# Mutating a minibinder against an InsO family transposase

The target was a bacterial transposase of the InsO family.

Target sequence: MPRTIDSRHRLGIAPNLLKRNFQAMMPDTVWLTDISCIPTGEGWLYLSAVEDMAAMEIVGWSMSERLQVSLAVDAMRMALQNRRHPTGLMCHSDRDVQYAGGNYRRLLRAYKARRSMSGKGNCLDNAPMESFFGSLKTELVHRTRFRSRREAKATLFEYIAIFYNQQRHHSSIGNPTPEQARLDMSDAEAA

Starting minibinder: MYERITIEEAEKKIEKFIEYLEKNGLDATEFLKIYEEIKEDKDVELLRILLKGLFIFIKSVAQ

In silico complex, binder last:
Amino acid sequence: MPRTIDSRHRLGIAPNLLKRNFQAMMPDTVWLTDISCIPTGEGWLYLSAVEDMAAMEIVGWSMSERLQVSLAVDAMRMALQNRRHPTGLMCHSDRDVQYAGGNYRRLLRAYKARRSMSGKGNCLDNAPMESFFGSLKTELVHRTRFRSRREAKATLFEYIAIFYNQQRHHSSIGNPTPEQARLDMSDAEAA
Amino acid sequence: MYERITIEEAEKKIEKFIEYLEKNGLDATEFLKIYEEIKEDKDVELLRILLKGLFIFIKSVAQ
């Protein structure tokens, strides 16, 4: 299984802004992002995803045959452009080069979002995103033999947009679907 | 839903949904990339999957 880009680069590293006790946050306050790889009959497909920590909702994603900086940027742009979010949104990632580079930093700066990165060797802050990728692999990828990247892309799109976000219940947030949790929190805030 | 849709009808609806996203200032980049790849295969089942997902996605962001 191929690995993501080496995190030993010298590009700008952002401080870890995640605080303890994130469990009661409102939607679009903290987003996590990471990349995973999916096997297909044509080789690896890379999936970048962005997850809202409050609702456990996947708010952006992008897929590519190549592990390159645009993969992370495209997923985050989808999330930033398609969601209404308050100023001060924190986007948390590991320290890999795709999150330290100028294109990603410029994107976050344009939307007034703060960049946060895990400390060296500390992967516990990204556990919700790893849980998403684990669910994806257990529930779909390990049960399906993708013959092509095109088939995988269409099926992963269906898994994220339909099954995961709108049908899958999550006990960690009181057993709603991610979309329902977001809507419930947003309605309570507006009341 | 869309069980009897032809390839041409599915393509037309997908393009309309993508246009809707763009017209409303939403990012359609990933959906367009998937569509352009699937369109070349003339695979009605993949087109139906994309169309279903697009319809549901648009409903979720139209709130």

Binding was never measured; all structures and outcomes described here are computational predictions.

## Trial 1: E37->W and G53->F

The binder mutations E37->W and G53->F ranked far worse than the starting design. E37, on the binder's second helix, had formed a salt bridge with target K153, while G53, on the third, lay just against target F157 and I162. The variant could not be placed reliably, perhaps because it lost the charge pair or crowded the space beside the glycine.

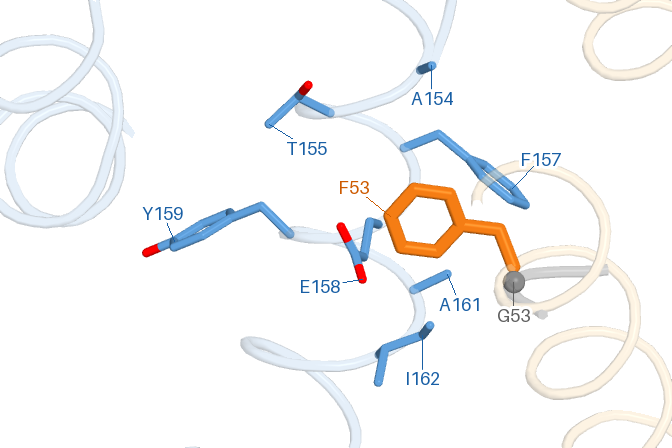
Binder G53->F overlaid on the earlier pose near target F157 and I162, with the old residue gray, the new orange and the target's residues blue. The close-ups each come from a single predicted structure, whose polar contacts are dashed; the discussion ignores those that don't recur across predictions.

## Trial 2: G25->I and E30->R

Together, G25->I and E30->R were predicted to diminish binding greatly. The backbone of binder loop residue G25 had hydrogen-bonded to target Q81, and E30, on the second helix, to target S62 and the M63 backbone. No dependable complex emerged. Isoleucine may have strained the loop, and arginine cannot replace glutamate as a hydrogen-bond acceptor.

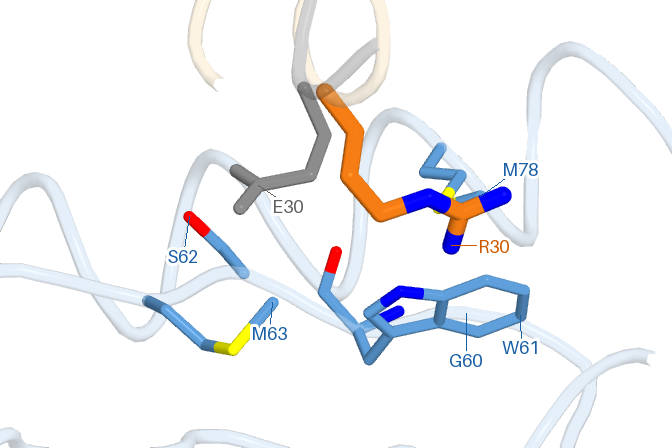
Binder E30->R overlaid on the earlier pose, beside target S62 and M63.

## Trial 3: L54->V

With L54->V in its third helix, the binder ranked worse and its placement became uncertain. L54 had only grazed target F157, so its contacts explain little. Valine's weaker preference for helices may have contributed.

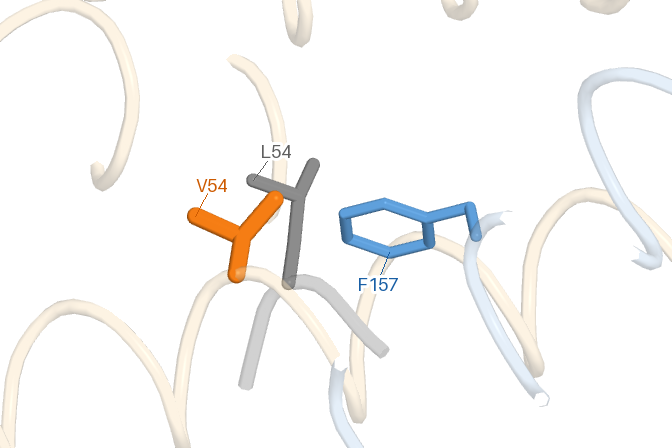
Binder L54->V beside target F157.

## Trial 4: G25->P

G25->P brought a large predicted loss. Glycine had supplied the backbone hydrogen bond to target Q81, and the variant had no clear binding geometry. Proline lacks an amide hydrogen and restricts the backbone, so the loop probably needed a shape that glycine adopts more easily.

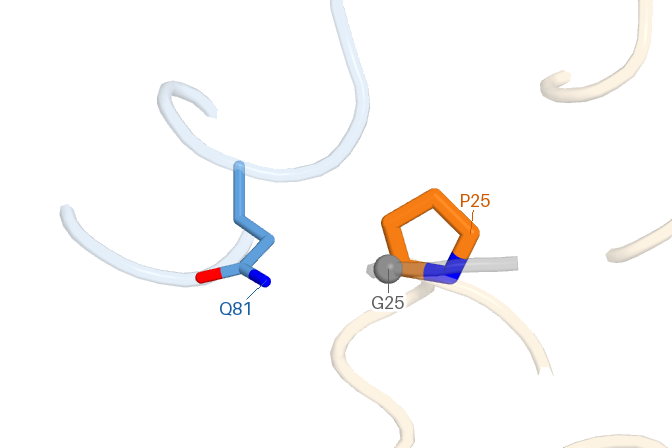
Binder G25->P beside target Q81.

## Trial 5: E30->K and G53->K

A binder carrying E30->K and G53->K was predicted to bind far worse, with no trustworthy placement. One lysine replaced the acceptor for target S62 and M63, and the other put a long, charged side chain next to hydrophobic target F157 and I162. Either could have been responsible.

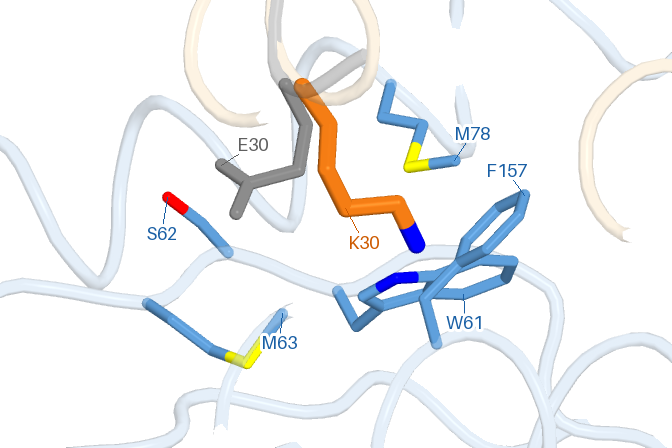
Binder E30->K overlaid on the earlier pose, near target S62, M63 and M78.

## Trial 6: F31->R and E37->G

The combination of F31->R and E37->G was computed to be strongly unfavorable. Binder F31, on the second helix, had rested against target M78 and F157, a nonpolar patch likely to resist a buried charge. Glycine at 37 removed the salt-bridge partner of target K153 and may have loosened the helix. The new contacts were too uncertain to interpret.

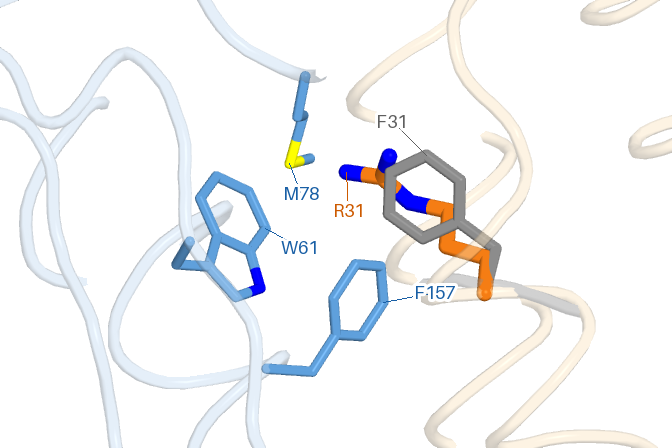
Binder F31->R overlaid on the earlier pose, among target W61, M78 and F157.

## Trial 7: F31->L and I49->L

F31->L with I49->L left the ranking essentially unchanged, and neither was kept. Binder L31 still met target F157 but no longer reached M78. On the third helix, I49 had touched target E158, whereas L49 also reached A154 and T155. Binder L46 gained contact with target R150 and E151, and binder K52 with target E158. Gains and losses may have cancelled.

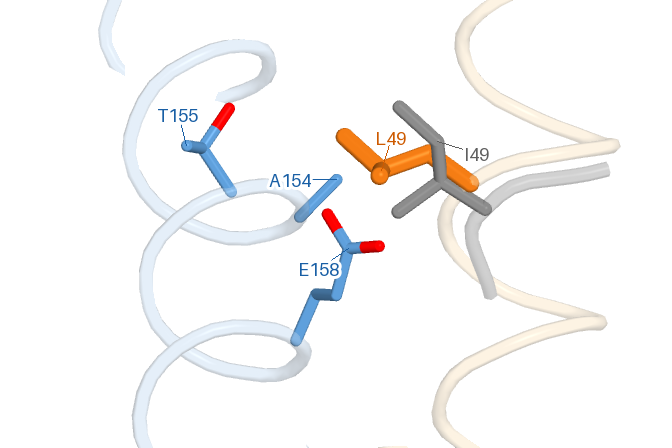
Binder I49->L beside target A154, T155 and E158.

## Trial 8: E37->D and G53->L

Pairing E37->D with G53->L ranked far worse and gave no convincing complex. Aspartate retained the charge but may have been too short to reach target K153. Leucine suited the nonpolar character of target F157 and I162, so any harm at binder position 53 more likely came from size.

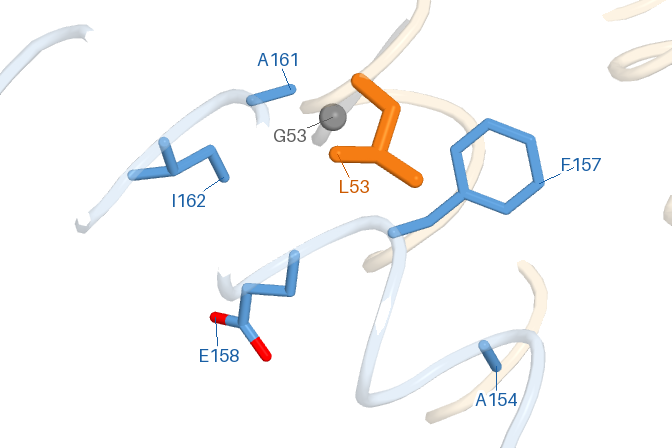
Binder G53->L near target F157, A161 and I162.

## Trial 9: E30->Y and D41->E

E30->Y and D41->E produced a large predicted loss, leaving the binder's position unresolved. D41, on the second helix, had formed a salt bridge with target R150, which glutamate could in principle preserve. Tyrosine was the more drastic change, putting a bulky ring where a carboxylate had bonded to target S62 and M63.

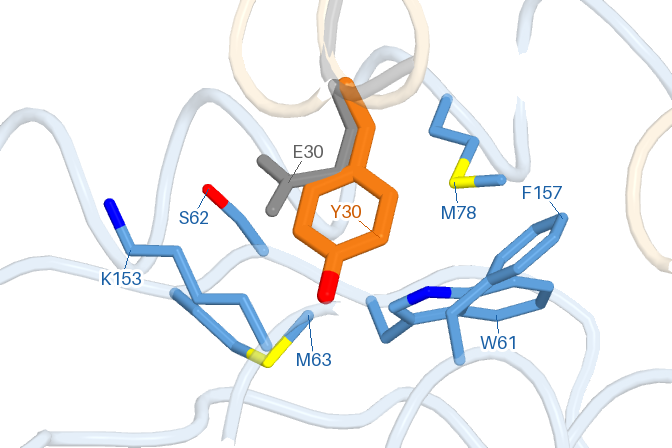
Binder E30->Y overlaid on the earlier pose, near target W61, S62 and M63.

## Trial 10: D41->E and I49->T

D41->E combined with I49->T was predicted to boost binding, and this became the best design so far. Binder E41 kept the salt bridge to target R150, while T49 retained contact with target E158 and added A154. Binder K52 traded its contact with target I162 for a salt bridge to E158, and binder L46 and L54 settled against target E151 and F157, respectively.

The smaller threonine may have let the helix seat more closely, although neither mutation was tested alone. The tolerance for E41 also suggested that tyrosine had caused the loss in trial 9.

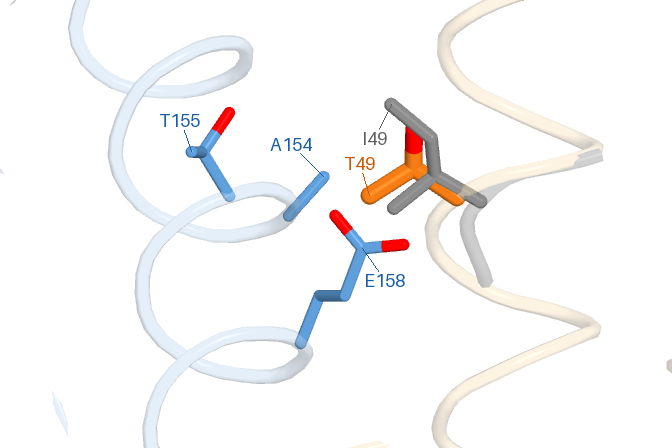
Binder I49->T beside target A154, T155 and E158.

## Trial 11: D27->Q and E37->Q

Against the new best design so far, D27->Q and E37->Q ranked far worse. Binder loop residue D27 had nestled against target R77, M78 and Q81, and binder E37 had paired with target K153. No reliable arrangement was found, plausibly because both mutations removed negative charge beside basic target residues.

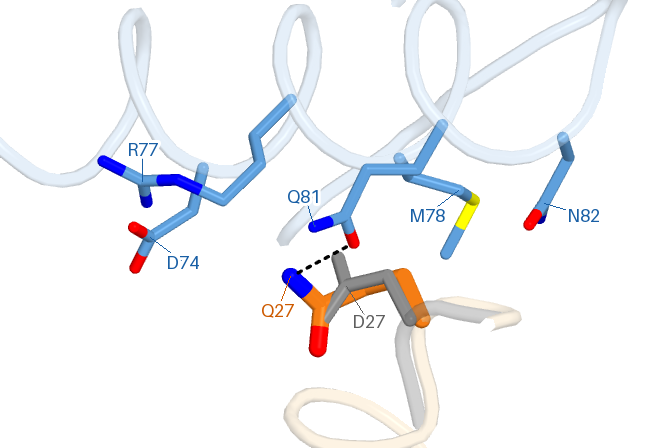
Binder D27->Q near target R77, M78 and Q81.

## Trial 12: L50->V and I56->T

The third-helix mutations L50->V and I56->T were computed to be favorable, and both were carried forward. V50 kept leucine's contact with target F157 and added A154. T56 touched target I162 and Q166, as isoleucine had.

Elsewhere, binder F31 reached target W61, binder I34 shifted from target K153 to F157, and binder S60 hydrogen-bonded to target R182. Binder L46 and F57 lost contact with target E151 and F157, respectively. The smaller side chains perhaps allowed a better overall fit, but their contributions could not be separated.

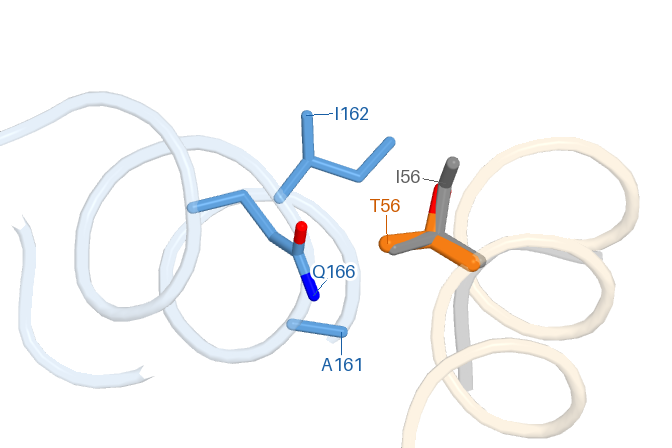
Binder I56->T beside target A161, I162 and Q166.

## Trial 13: E30->Q and E45->K

E30->Q with E45->K was predicted to diminish binding sharply. Q30 kept the hydrogen bond to target S62 but lost the one to the M63 backbone, and new contacts from binder D27 and I34 did not compensate. Position 45, on the third helix, had no persistent target contact before or after. The missing bond may have mattered, as may the binder's more positive charge.

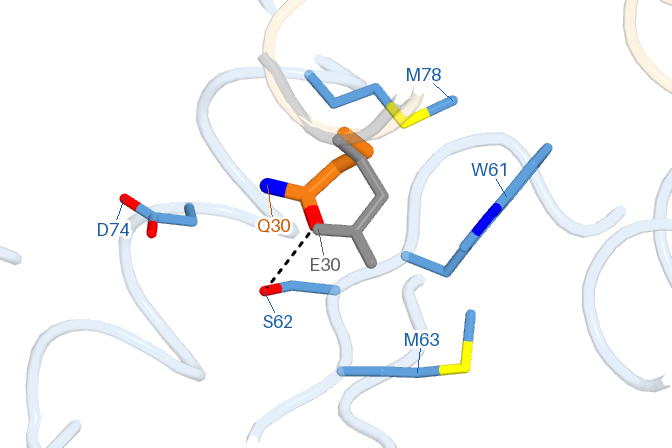
Binder E30->Q near target S62, M63 and M78.

## Trial 14: K33->T and I34->V

With K33->T and I34->V in the second helix, the design was predicted to bind much worse. Threonine lost the lysine's salt bridge to target D74, and valine touched target K153 instead of F157. These changes apparently outweighed new contacts from binder D27 to the target M78 backbone and from binder E37 to target R150.

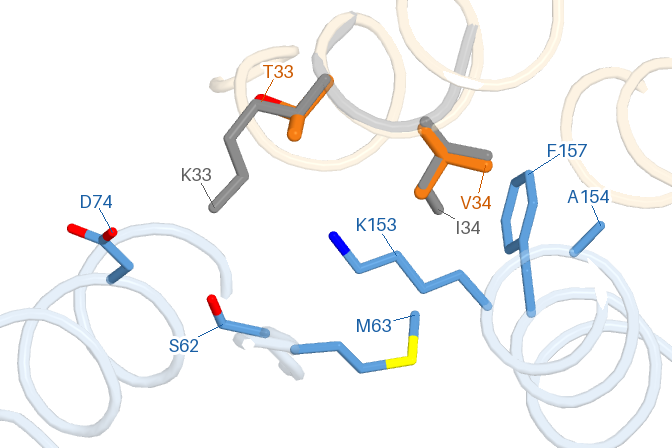
Binder K33->T and I34->V near target D74, K153 and F157.

## Trial 15: F57->Y

F57->Y yielded a predicted gain and joined the best design so far. On the third helix, F57 had lain against target W61 and N82. Tyrosine preserved the contact with W61 and formed a hydrogen bond to N82. As the only change, the added hydroxyl was the likely cause, suiting a site where an aromatic surface meets a polar side chain.

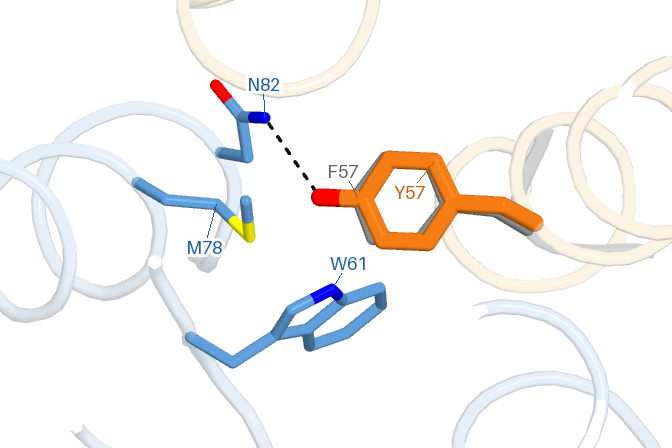
Binder F57->Y among target W61, M78 and N82.

## Trial 16: E30->M and G53->Y

E30->M and G53->Y were computed to be highly unfavorable, with no well-defined complex. Methionine could not reproduce glutamate's hydrogen bonds to target S62 and M63. Tyrosine probably found too little room against target F157, A161 and I162, which the glycine had only brushed.

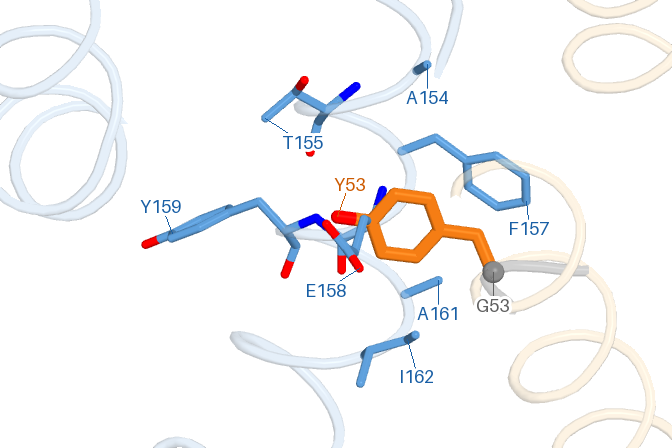
Binder G53->Y overlaid on the earlier pose, near target F157, A161 and I162.

## Trial 17: E30->L and G53->Y

E30->L with G53->Y ranked far worse, and its placement was unreliable. Leucine might have preserved glutamate's contact with target M78, but not its hydrogen bonds. Because this trial shared Y53 with the previous one, it revealed little about nonpolar residues at binder position 30.

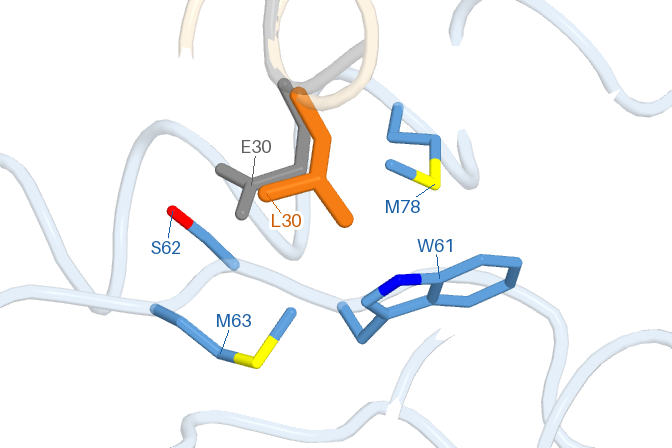
Binder E30->L overlaid on the earlier pose, near target S62, M63 and M78.

## Trial 18: L26->I

L26->I caused a large predicted loss. In the binder loop, leucine had leaned on target N82, whereas isoleucine only skimmed Q81. Binder G25 lost its hydrogen bond to target Q81, binder D27 its salt bridge to target R77, and binder E30 its contact with target M78, although binder I34 and Y57 gained contacts. Branching nearer the backbone may have displaced the loop.

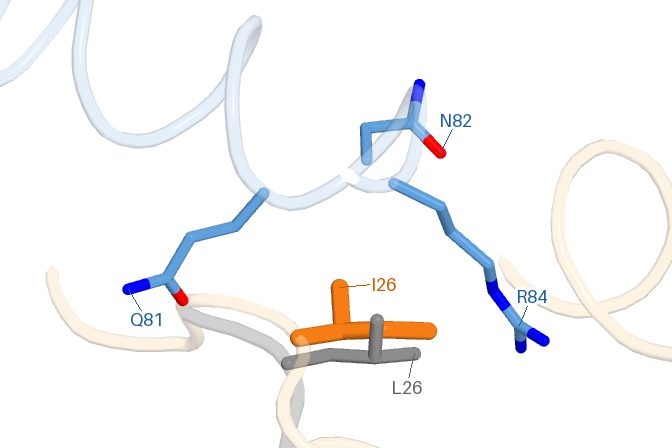
Binder L26->I near target Q81, N82 and R84.

## The final design and what the target favors

The best design came from trial 15 and carried D41->E, I49->T, L50->V, I56->T and F57->Y. It ranked far better than the start, and its interface was predicted with confidence.

Final sequence: MYERITIEEAEKKIEKFIEYLEKNGLDATEFLKIYEEIKEEKDVELLRTVLKGLFTYIKSVAQ

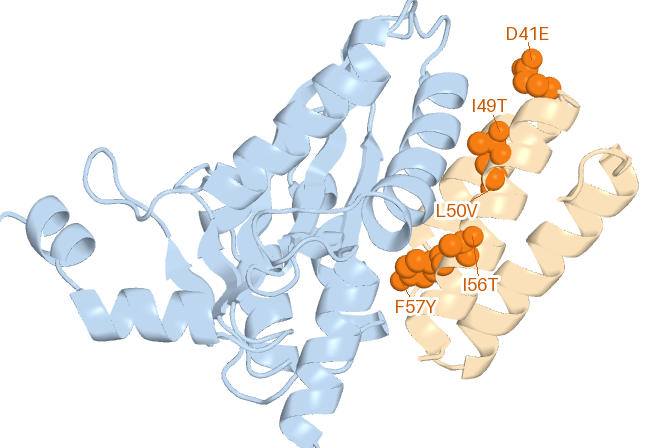
The final complex, with the target pale blue, the binder pale orange and the side chains that differ from the start as orange spheres.

The predictions favored a nonpolar center, with binder F31, I34, V50 and L54 gathered around target F157, and a tyrosine at binder position 57 engaging both target W61 and N82. Complementary charges surrounded it: binder D27, K33, E37, E41 and K52 paired with target R77, D74, K153, R150 and E158, respectively. Compact side chains were favored at binder positions 49, 50 and 56, though each arrived as part of a double mutation.

Single mutations argued for keeping binder G25, L26 and L54. Double mutations suggested, less directly, keeping E30 for its hydrogen bonds to target S62 and M63, and glycine at binder position 53 for close approach. Overall, the predictions favored binders that avoided reshaping the loop, removing salt-bridge charges, burying a charge at position 31 or adding bulk at position 53.